The target is the endoribonuclease YbeY from Clostridia.

Target sequence: MIEISMETVAPGGLDVEGAIGRAGQFALEQEGQGDAWLSVQVVDDEAIRVLNRDFRALDRPTDVLSFPMEEGAQIAAIPDGFLGDIVISLDKALAQAMEYGHSPVRELSFLTVHGVLHLLGYDHMEPGEAAQMYSRQEEILEKMGVLR

Starting minibinder: SDEVRADQLERIGTLFGFAIHLMDTAVRFAELAKEMGKSEETVRKYAEKAVYYFNLIEKMYDLYRFYKEAGEDLADLIPELRKLFKVYA

This is the structural model for those sequences.
């Protein structure tokens, strides 16, 4: 179950909630967590900057923040568990889609999968962990058929 | 200065505000699980998460009161509150 809260206005013709919901549910299923629950807040750059400043001591926007409830191994032991919250900047997603030559749907899917893997205990602070996490993200996105 | 103190209070307010959001989310999930006919065990698990966040907010408030009553610098409180959360980018 993925609860999505739109805290900013989406461009006309872009189904932000649909893109996030499909990508998040698919990522959960790929990780054997299809019955898990999480929430996603979709915000602007200013809102996520404030969170990044106050939770990470970094006074700048970021594209995604994840707030896990439990550690990754413990998550796997709890059926129907609440994994935590993901916060996505729509401003960053749209700007990054444009910069990278991706569709907005693809960029939202990428950020959502990234956030889900963090809630499941993946990390990228160490080089080996980063390689594993980014490899898993790529595999999931490829299986979804979300084109570059 | 008043500007420094206002900034510190704003940062503390952000940390409290997000903890309250997490608690409210867990409550909404418990209510939704009940409406969907999930097991009593499942509903209880989400309610327990709401209680977890309620206790976290109480701990944060106790820390705030301790610093305020002791005349401690609120700048020193912010890192202590931040440590109560896990966050990834």
């Amino acid at each position: 179950m993925i609860e999505i809260s739109m805290e900013t206005v989406a461009p006309g013709g872009l189904d932000v909630e649909g893109a996030i919901g499909r990508a998040g549910q698919f990522a959960l299923e790929q990780e054997g967590q299809g019955d898990a629950w999480l929430s996603v807040q979709v915000v602007d750059d200013e809102a996520i900057r404030v969170l990044n400043r106050d939770f990470r001591a970094l006074d700048r926007p970021t594209d995604v923040l994840s707030f896990p409830m439990e550690e990754g191994a413990q998550i796997a032991a709890i059926p129907d568990g609440f994994l935590g919250d993901i916060v996505i900047s729509l401003d960053k997603a749209l700007a990054q889609a444009m910069e990278y030559g991706h569709s907005p749907v693809r960029e939202l899917s990428f950020l959502t999968v990234h956030g889900v893997l963090h809630l499941l205990g993946y990390d990228h602070m160490e080089p080996g962990e980063a390689a594993q996490m980014y490899s898993r993200q790529e595999e999931i996105l490829e299986k979804m058929g979300v084109l570059r | 200065s008043d500007e420094v103190r206002a900034d510190q209070l704003e940062r503390i307010g952000t940390l409290f505000g997000f903890a309250i959001h997490l608690m409210d989310t867990a409550v909404r999930f418990a209510e939704l699980a009940k409406e969907m006919g999930k097991s009593e065990e499942t509903v209880r698990k989400y309610a327990e998460k709401a209680v977890y966040y309620f206790n976290l907010i109480e701990k944060m408030y106790d820390l705030y009161r301790f610093y305020k009553e002791a005349g401690e610098d609120l700048a020193d409180l912010i890192p202590e509150l931040r440590k109560l959360f896990k966050v990834y980018a």

All structures and binding outcomes described here were computed, and none was measured in an experiment.

## Mutant 1: E10->Q

The edit E10->Q, in the binder's first helix, left predicted affinity about the same. Glutamate only grazed target R53 and D54, as did glutamine, so the charge at this peripheral position seemed to matter little. The starting sequence remained the working design.

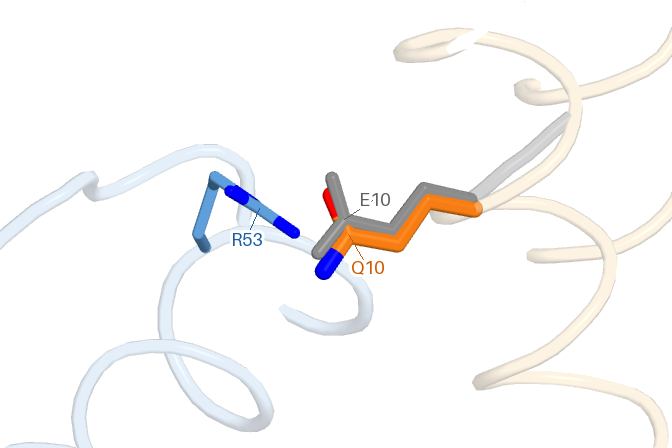
Binder edit E10->Q, with the old side chain in gray, the new one in orange and target R53 in blue. These views use one predicted model apiece and draw its polar contacts as dashes; the text follows the consensus of the predictions, so the two can differ.

## Mutant 2: A89->L

With A89->L at its C-terminus, the binder was predicted to bind worse. Alanine had made a backbone hydrogen bond to target H114. Leucine kept it, added one to H118 and rested against target R56 and T62. Binder L32 lost touch with target M1, but the contacts mostly grew and did not explain the drop.

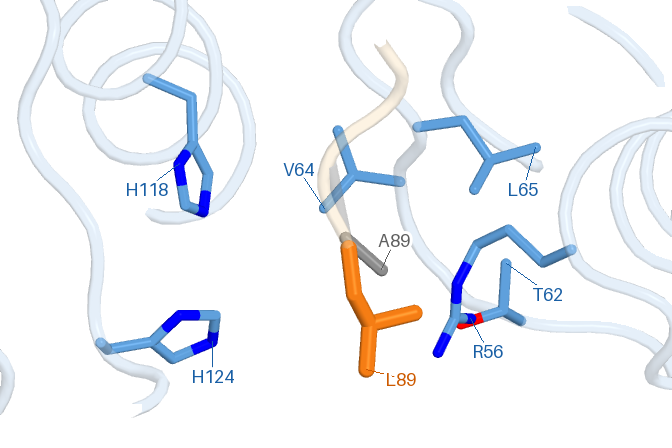
A89->L among target R56, T62, V64, L65, H118 and H124.

## Mutant 3: L15->M and F18->N

Pairing L15->M with F18->N in helix 1 lowered predicted affinity. Methionine still met target F55 and also reached D54. Binder F18 had lain against a hydrophobic patch of target L51, F55, F67 and V87, of which the small, polar asparagine reached only L51 and F55. Poorer coverage of that patch was a plausible cause, though the edits were not separated.

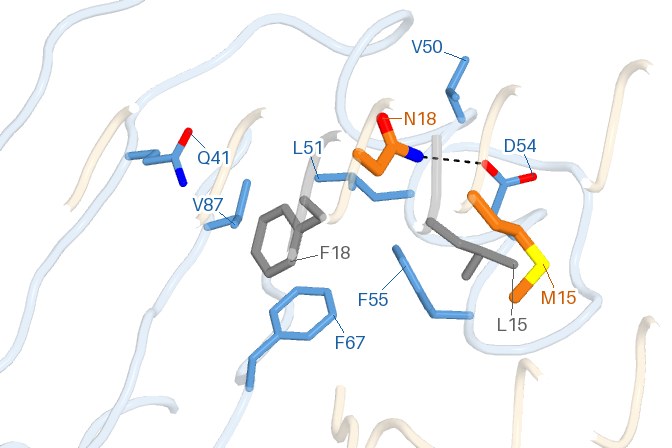
F18->N and L15->M beside target L51, D54, F55, F67 and V87.

## Mutant 4: R11->F and A26->V

The helix 1 edits R11->F and A26->V together gave lower predicted affinity. Phenylalanine removed a positive charge close to target R53, but also gave up the packing against that residue, keeping only D54. Valine sat more fully against target F82 than alanine had. Both changes looked reasonable chemically, and neither could be singled out as the cause.

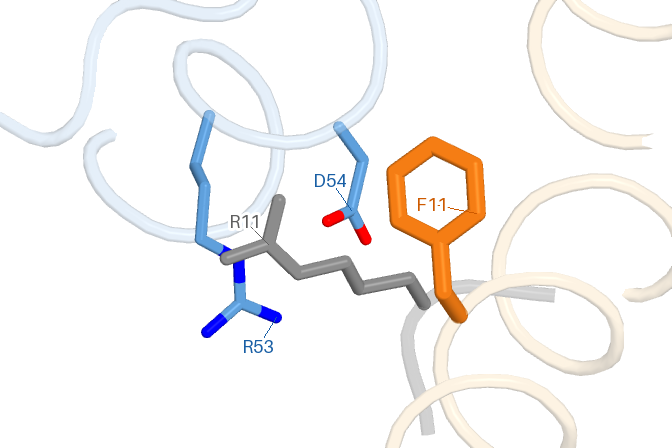
R11->F next to target R53 and D54.

## Mutant 5: R82->M

After R82->M in helix 3, predicted affinity was lower. The binder's arginine had hydrogen-bonded to the backbone of target D54 while lying against F55. Methionine, whose side chain cannot donate that bond, merely touched D54. The result suggested that arginine's combination of a long stem and a polar tip was useful here.

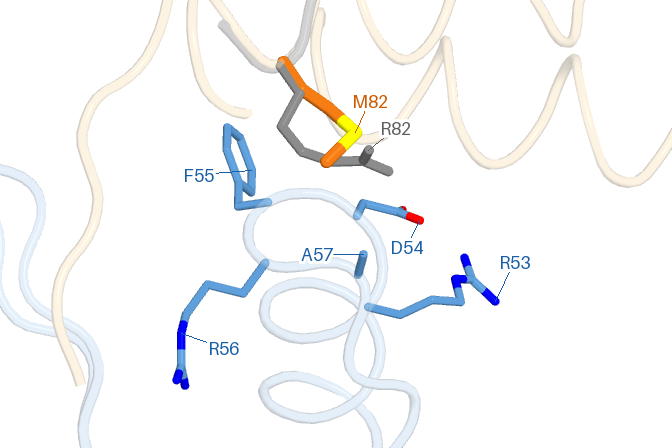
R82->M alongside the target stretch from R53 to A57.

## Mutant 6: L15->I

Swapping isomers with L15->I in helix 1 made little difference to predicted affinity. Both side chains leaned on target F55, so this hydrophobic contact apparently tolerated a shift in branching. The working design kept its leucine.

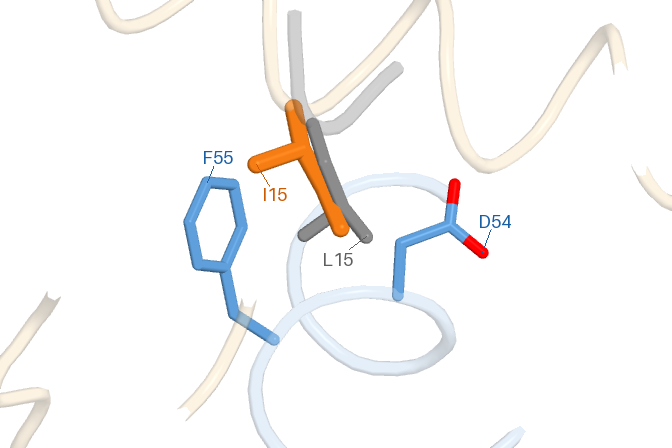
L15->I with target D54 and F55.

## Mutant 7: R11->Y and K49->H

A mutant carrying R11->Y in helix 1 and K49->H in helix 2 was predicted to bind worse. Tyrosine hydrogen-bonded to the target backbone at R53 and D54, and histidine did so at F82, but the lysine's salt bridge to target E70 was gone. That loss may have outweighed the new bonds. Removing binder R11, as in mutant 4, was another possible cause.

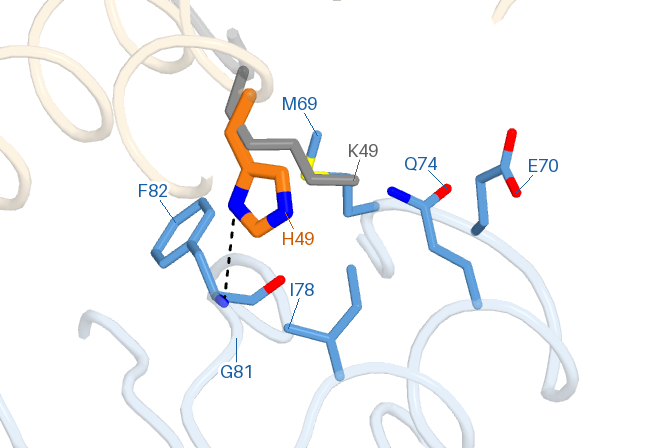
K49->H near target M69, E70, G81 and F82.

## Mutant 8: H21->N and V87->W

With H21->N in helix 1 and V87->W in the binder's tail, predicted affinity was far lower. Binder H21 had hydrogen-bonded to target Q41 and D85, and binder V87 had nestled among target F55, R56, L65 and F67. The mutant could not be placed reliably, so its contacts were unknown. Tryptophan may have been too bulky, or asparagine too short.

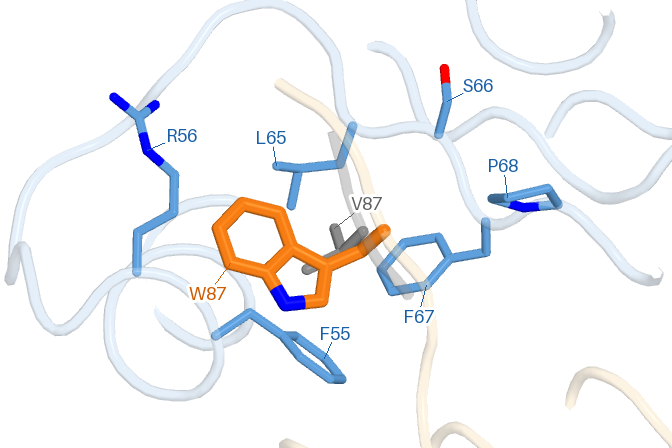
Binder V87->W with target F55, R56 and L65 through P68.

## Mutant 9: L22->Y and F29->I

Combining L22->Y and F29->I in helix 1 left predicted affinity roughly level, and neither was kept. Leucine had simply touched target D85, whereas tyrosine hydrogen-bonded to it and to the F67 backbone. Isoleucine retained target W37 and F82 but lost E3 and L38, and binder H21 parted from target Q41. The gains and losses may have cancelled.

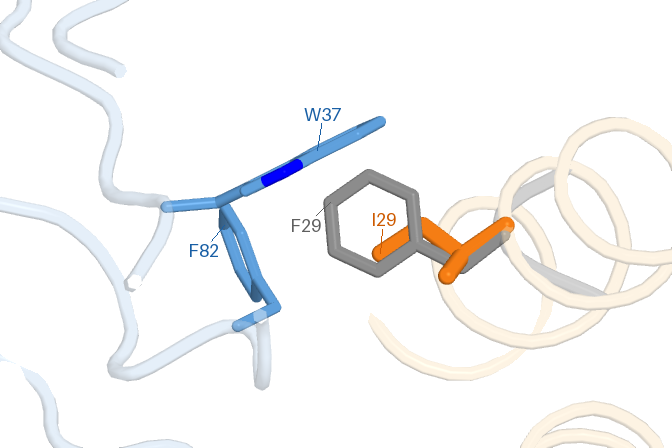
F29->I by target W37 and F82, with the old binder superimposed on the new pose.

## Mutant 10: F85->L and K86->I

The tail edits F85->L and K86->I produced a binder predicted to bind worse. Leucine still contacted target F55, though without an aromatic ring. Isoleucine stayed against target P68 and E71 but could not form lysine's salt bridge to E71. Either change could have been responsible.

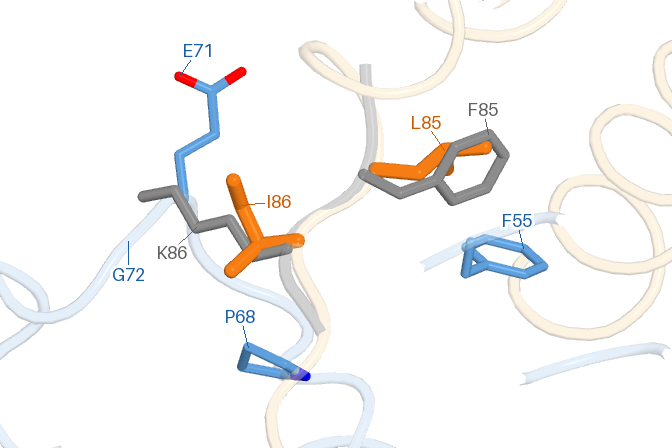
K86->I and F85->L near target F55, P68, E71 and G72.

## Mutant 11: L32->K and K86->P

When L32->K in helix 1 came with K86->P in the tail, predicted affinity hardly moved, and the pair was not adopted. The new lysine kept target W37 and traded M1 for a salt bridge to E3. Proline kept target P68 but lost E71. Either the E71 bridge was dispensable or the new one compensated for it.

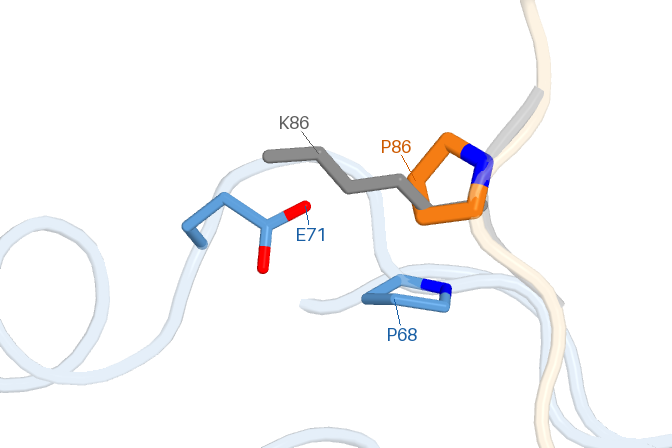
K86->P beside target P68 and E71.

## Mutant 12: A89->I

At the C-terminus, A89->I lowered predicted affinity. Isoleucine added contact with target R56 and a backbone hydrogen bond to H118, while binder K86 lost its bridge to target E71. Taken with the leucine result, this suggested a preference for a small terminal residue, although the local contacts did not show why.

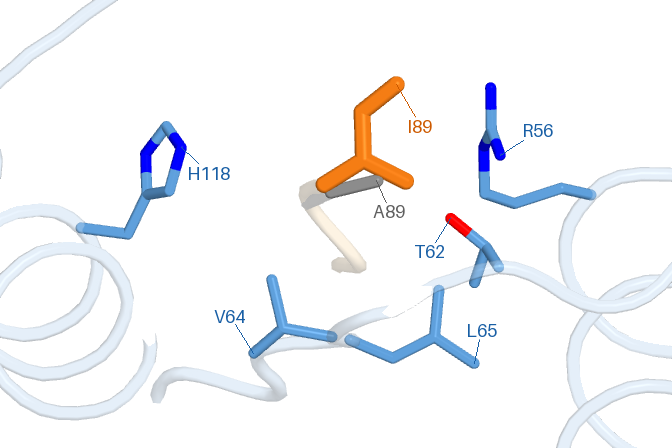
A89->I among target R56, T62, V64, L65 and H118.

## Mutant 13: F18->H

The single edit F18->H in helix 1 gave higher predicted affinity and entered the working design. Histidine stayed against target F55 and F67 while letting go of target L51 and V87, so extra packing could not explain the gain. Unlike asparagine in mutant 3, it preserved a ring and the F67 contact. Perhaps a smaller, more polar aromatic suited this site.

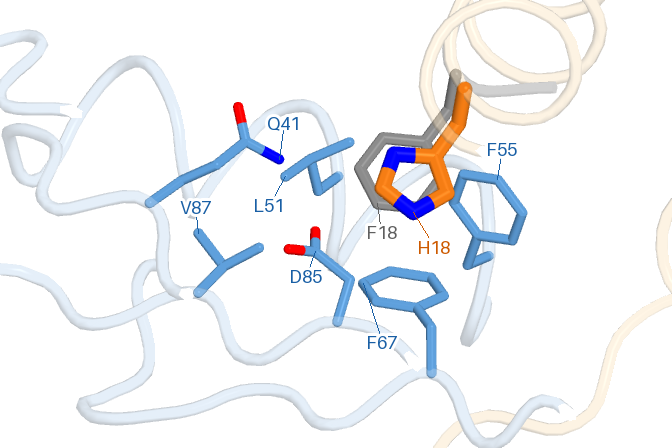
F18->H surrounded by target Q41, L51, F55, F67, D85 and V87.

## Mutant 14: L22->M

Adding L22->M, one helical turn from binder H18, made predicted affinity far higher. In the working design, leucine had only brushed target F82 and D85. Methionine settled against both and against G84, and binder Y46 gained packing with target D80. The longer, unbranched chain probably followed a surface that leucine could not reach well. The edit was carried forward with H18.

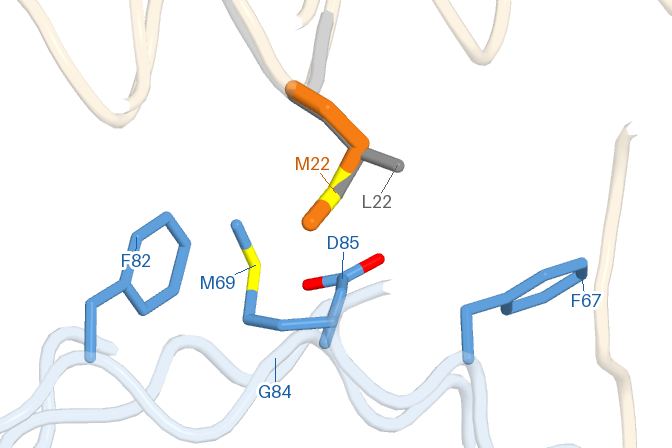
L22->M with target F67, M69, F82, G84 and D85.

## Mutant 15: Y88->P

With Y88->P in the tail, the binder was predicted to bind far worse. Tyrosine had lain against target H118 and made a backbone-to-backbone hydrogen bond with S66. Proline, which lacks an amide hydrogen, instead took over much of binder V87's place against target F55, R56 and F67, and the S66 bond passed to binder A89. The tail appeared to have slipped by one residue, a likely reason for the drop.

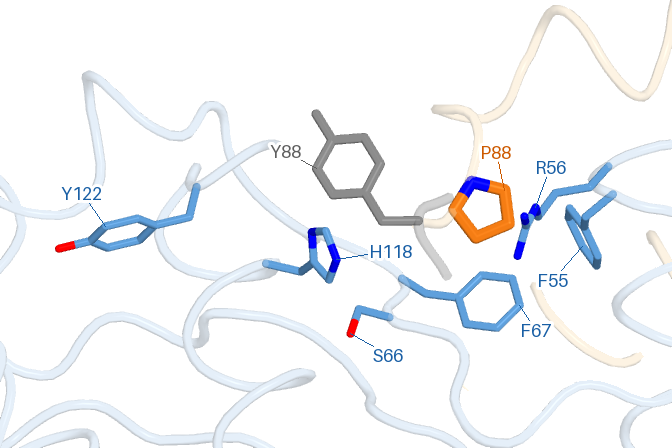
Y88->P near target F55, R56, S66, F67 and H118.

## Mutant 16: M22->F

In helix 1, M22->F sent predicted affinity far lower. The ring lay toward target F67, P68 and M69, keeping D85 but leaving F82 and G84. Binder H21 also lost target Q41, as it had in mutant 9. That tyrosine-bearing mutant had only matched a leucine design, so both results fit the idea that a rigid ring could not reproduce methionine's fit.

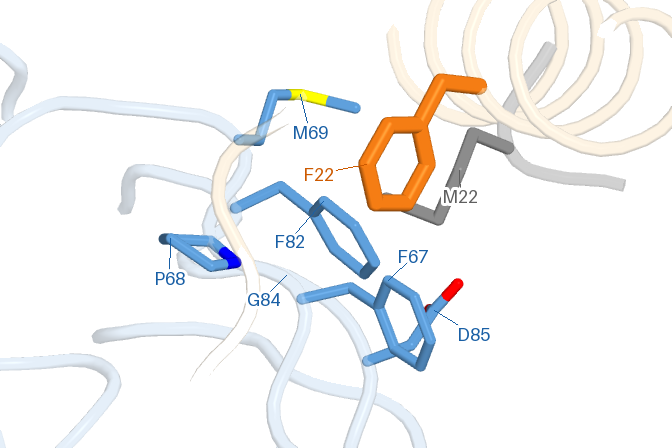
M22->F among target F67, P68, M69, F82, G84 and D85.

## Mutant 17: K38->Q

The edit K38->Q, in the loop after helix 1, left predicted affinity essentially unchanged and was not retained. Lysine had skimmed target W37 and D80, and glutamine skimmed only W37. Binder T42 and Y46 also stopped packing against target D80, which suggested that this edge contributed little.

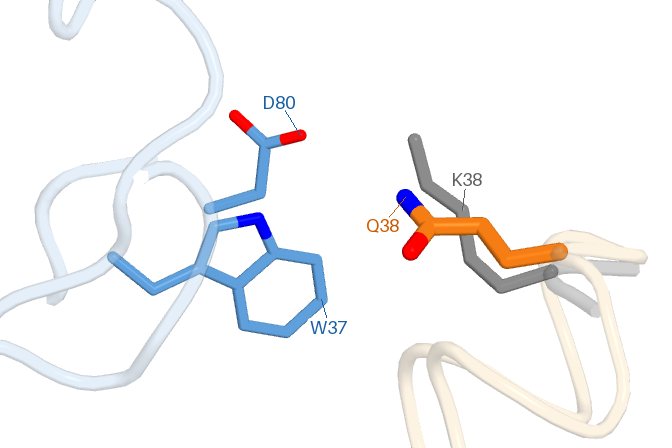
K38->Q near target W37 and D80.

## Mutant 18: K86->F

A binder with K86->F in its tail was predicted to bind about as well as the working design, which kept lysine. By this stage lysine contacted only target P68, and phenylalanine extended that to E70 and E71. A nonpolar ring presumably gained little from lying against acidic residues.

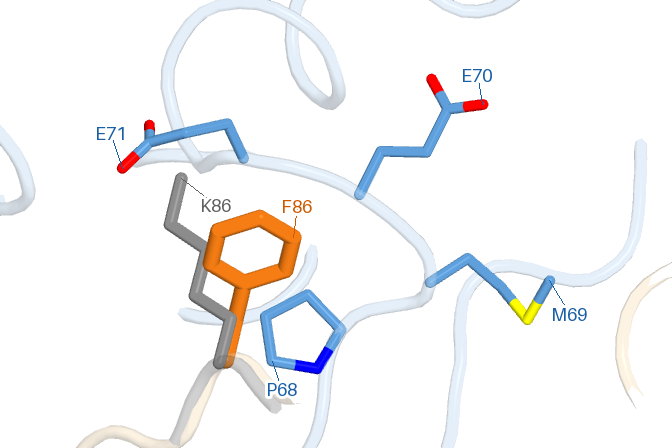
K86->F alongside target P68, M69, E70 and E71.

## Mutant 19: L32->K and Y46->L

Together, L32->K in helix 1 and Y46->L in helix 2 gave higher predicted affinity, and both were kept. Lysine touched target M1 as well as W37. Leucine gave up tyrosine's hydrogen bonds to target W37 and the D80 backbone but stayed against W37 and F82. Nearby, binder F29 reached target S39 and binder K49 reached target F82.

A compact hydrophobic residue may have let its neighbours settle closer. L32->K had brought no net gain in mutant 11, but its partner and background differed there, so the credit here belonged to the pair.

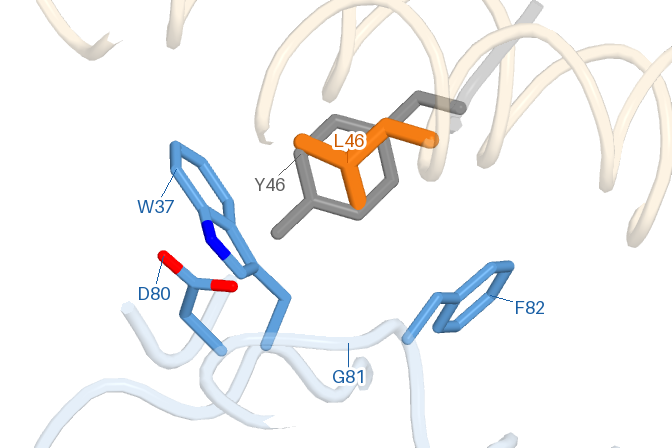
Y46->L beside target W37, D80, G81 and F82.

## The resulting design

The best design overall was mutant 19, carrying F18->H, L22->M, L32->K and Y46->L. It was predicted to bind far better than the starting binder, and its interface was modelled with confidence.

Final sequence: SDEVRADQLERIGTLFGHAIHMMDTAVRFAEKAKEMGKSEETVRKLAEKAVYYFNLIEKMYDLYRFYKEAGEDLADLIPELRKLFKVYA

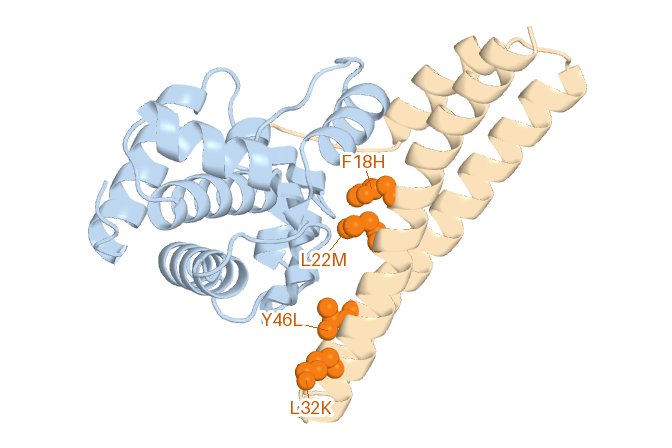
The whole final complex, with the target in pale blue, the binder in pale orange and side chains that differ from the start as orange spheres.

## What this target wants from a binder

The predictions favored a closely fitted first helix. The clearest preferences were flexible methionine at binder position 22, against target F82, G84 and D85, and histidine at 18, against target F55 and F67. Between them, binder H21 supplied hydrogen bonds to target Q41 and D85. Around target W37 and F82, the favored arrangement had hydrophobic F29 and L46 on the binder, with K32 at the edge.

At the binder's other end, the predictions favored arginine at 82, able to reach the target's D54 backbone, and a tail held in register. That meant binder V87 in its largely hydrophobic niche, the Y88 backbone paired with target S66, and a small alanine at 89. Binder positions 10, 38 and 86 had room for variation, and 15 accepted isoleucine.

The single edits to avoid were phenylalanine at 22, proline at 88, methionine at 82, and leucine or isoleucine at 89. Asparagine at 18 or 21, tryptophan at 87, aromatics at 11, histidine at 49 and leucine at 85 were suspect, but appeared only in paired edits. Added contacts alone were a poor guide to predicted affinity, which seemed to depend more on side chains that fitted without displacing their neighbours.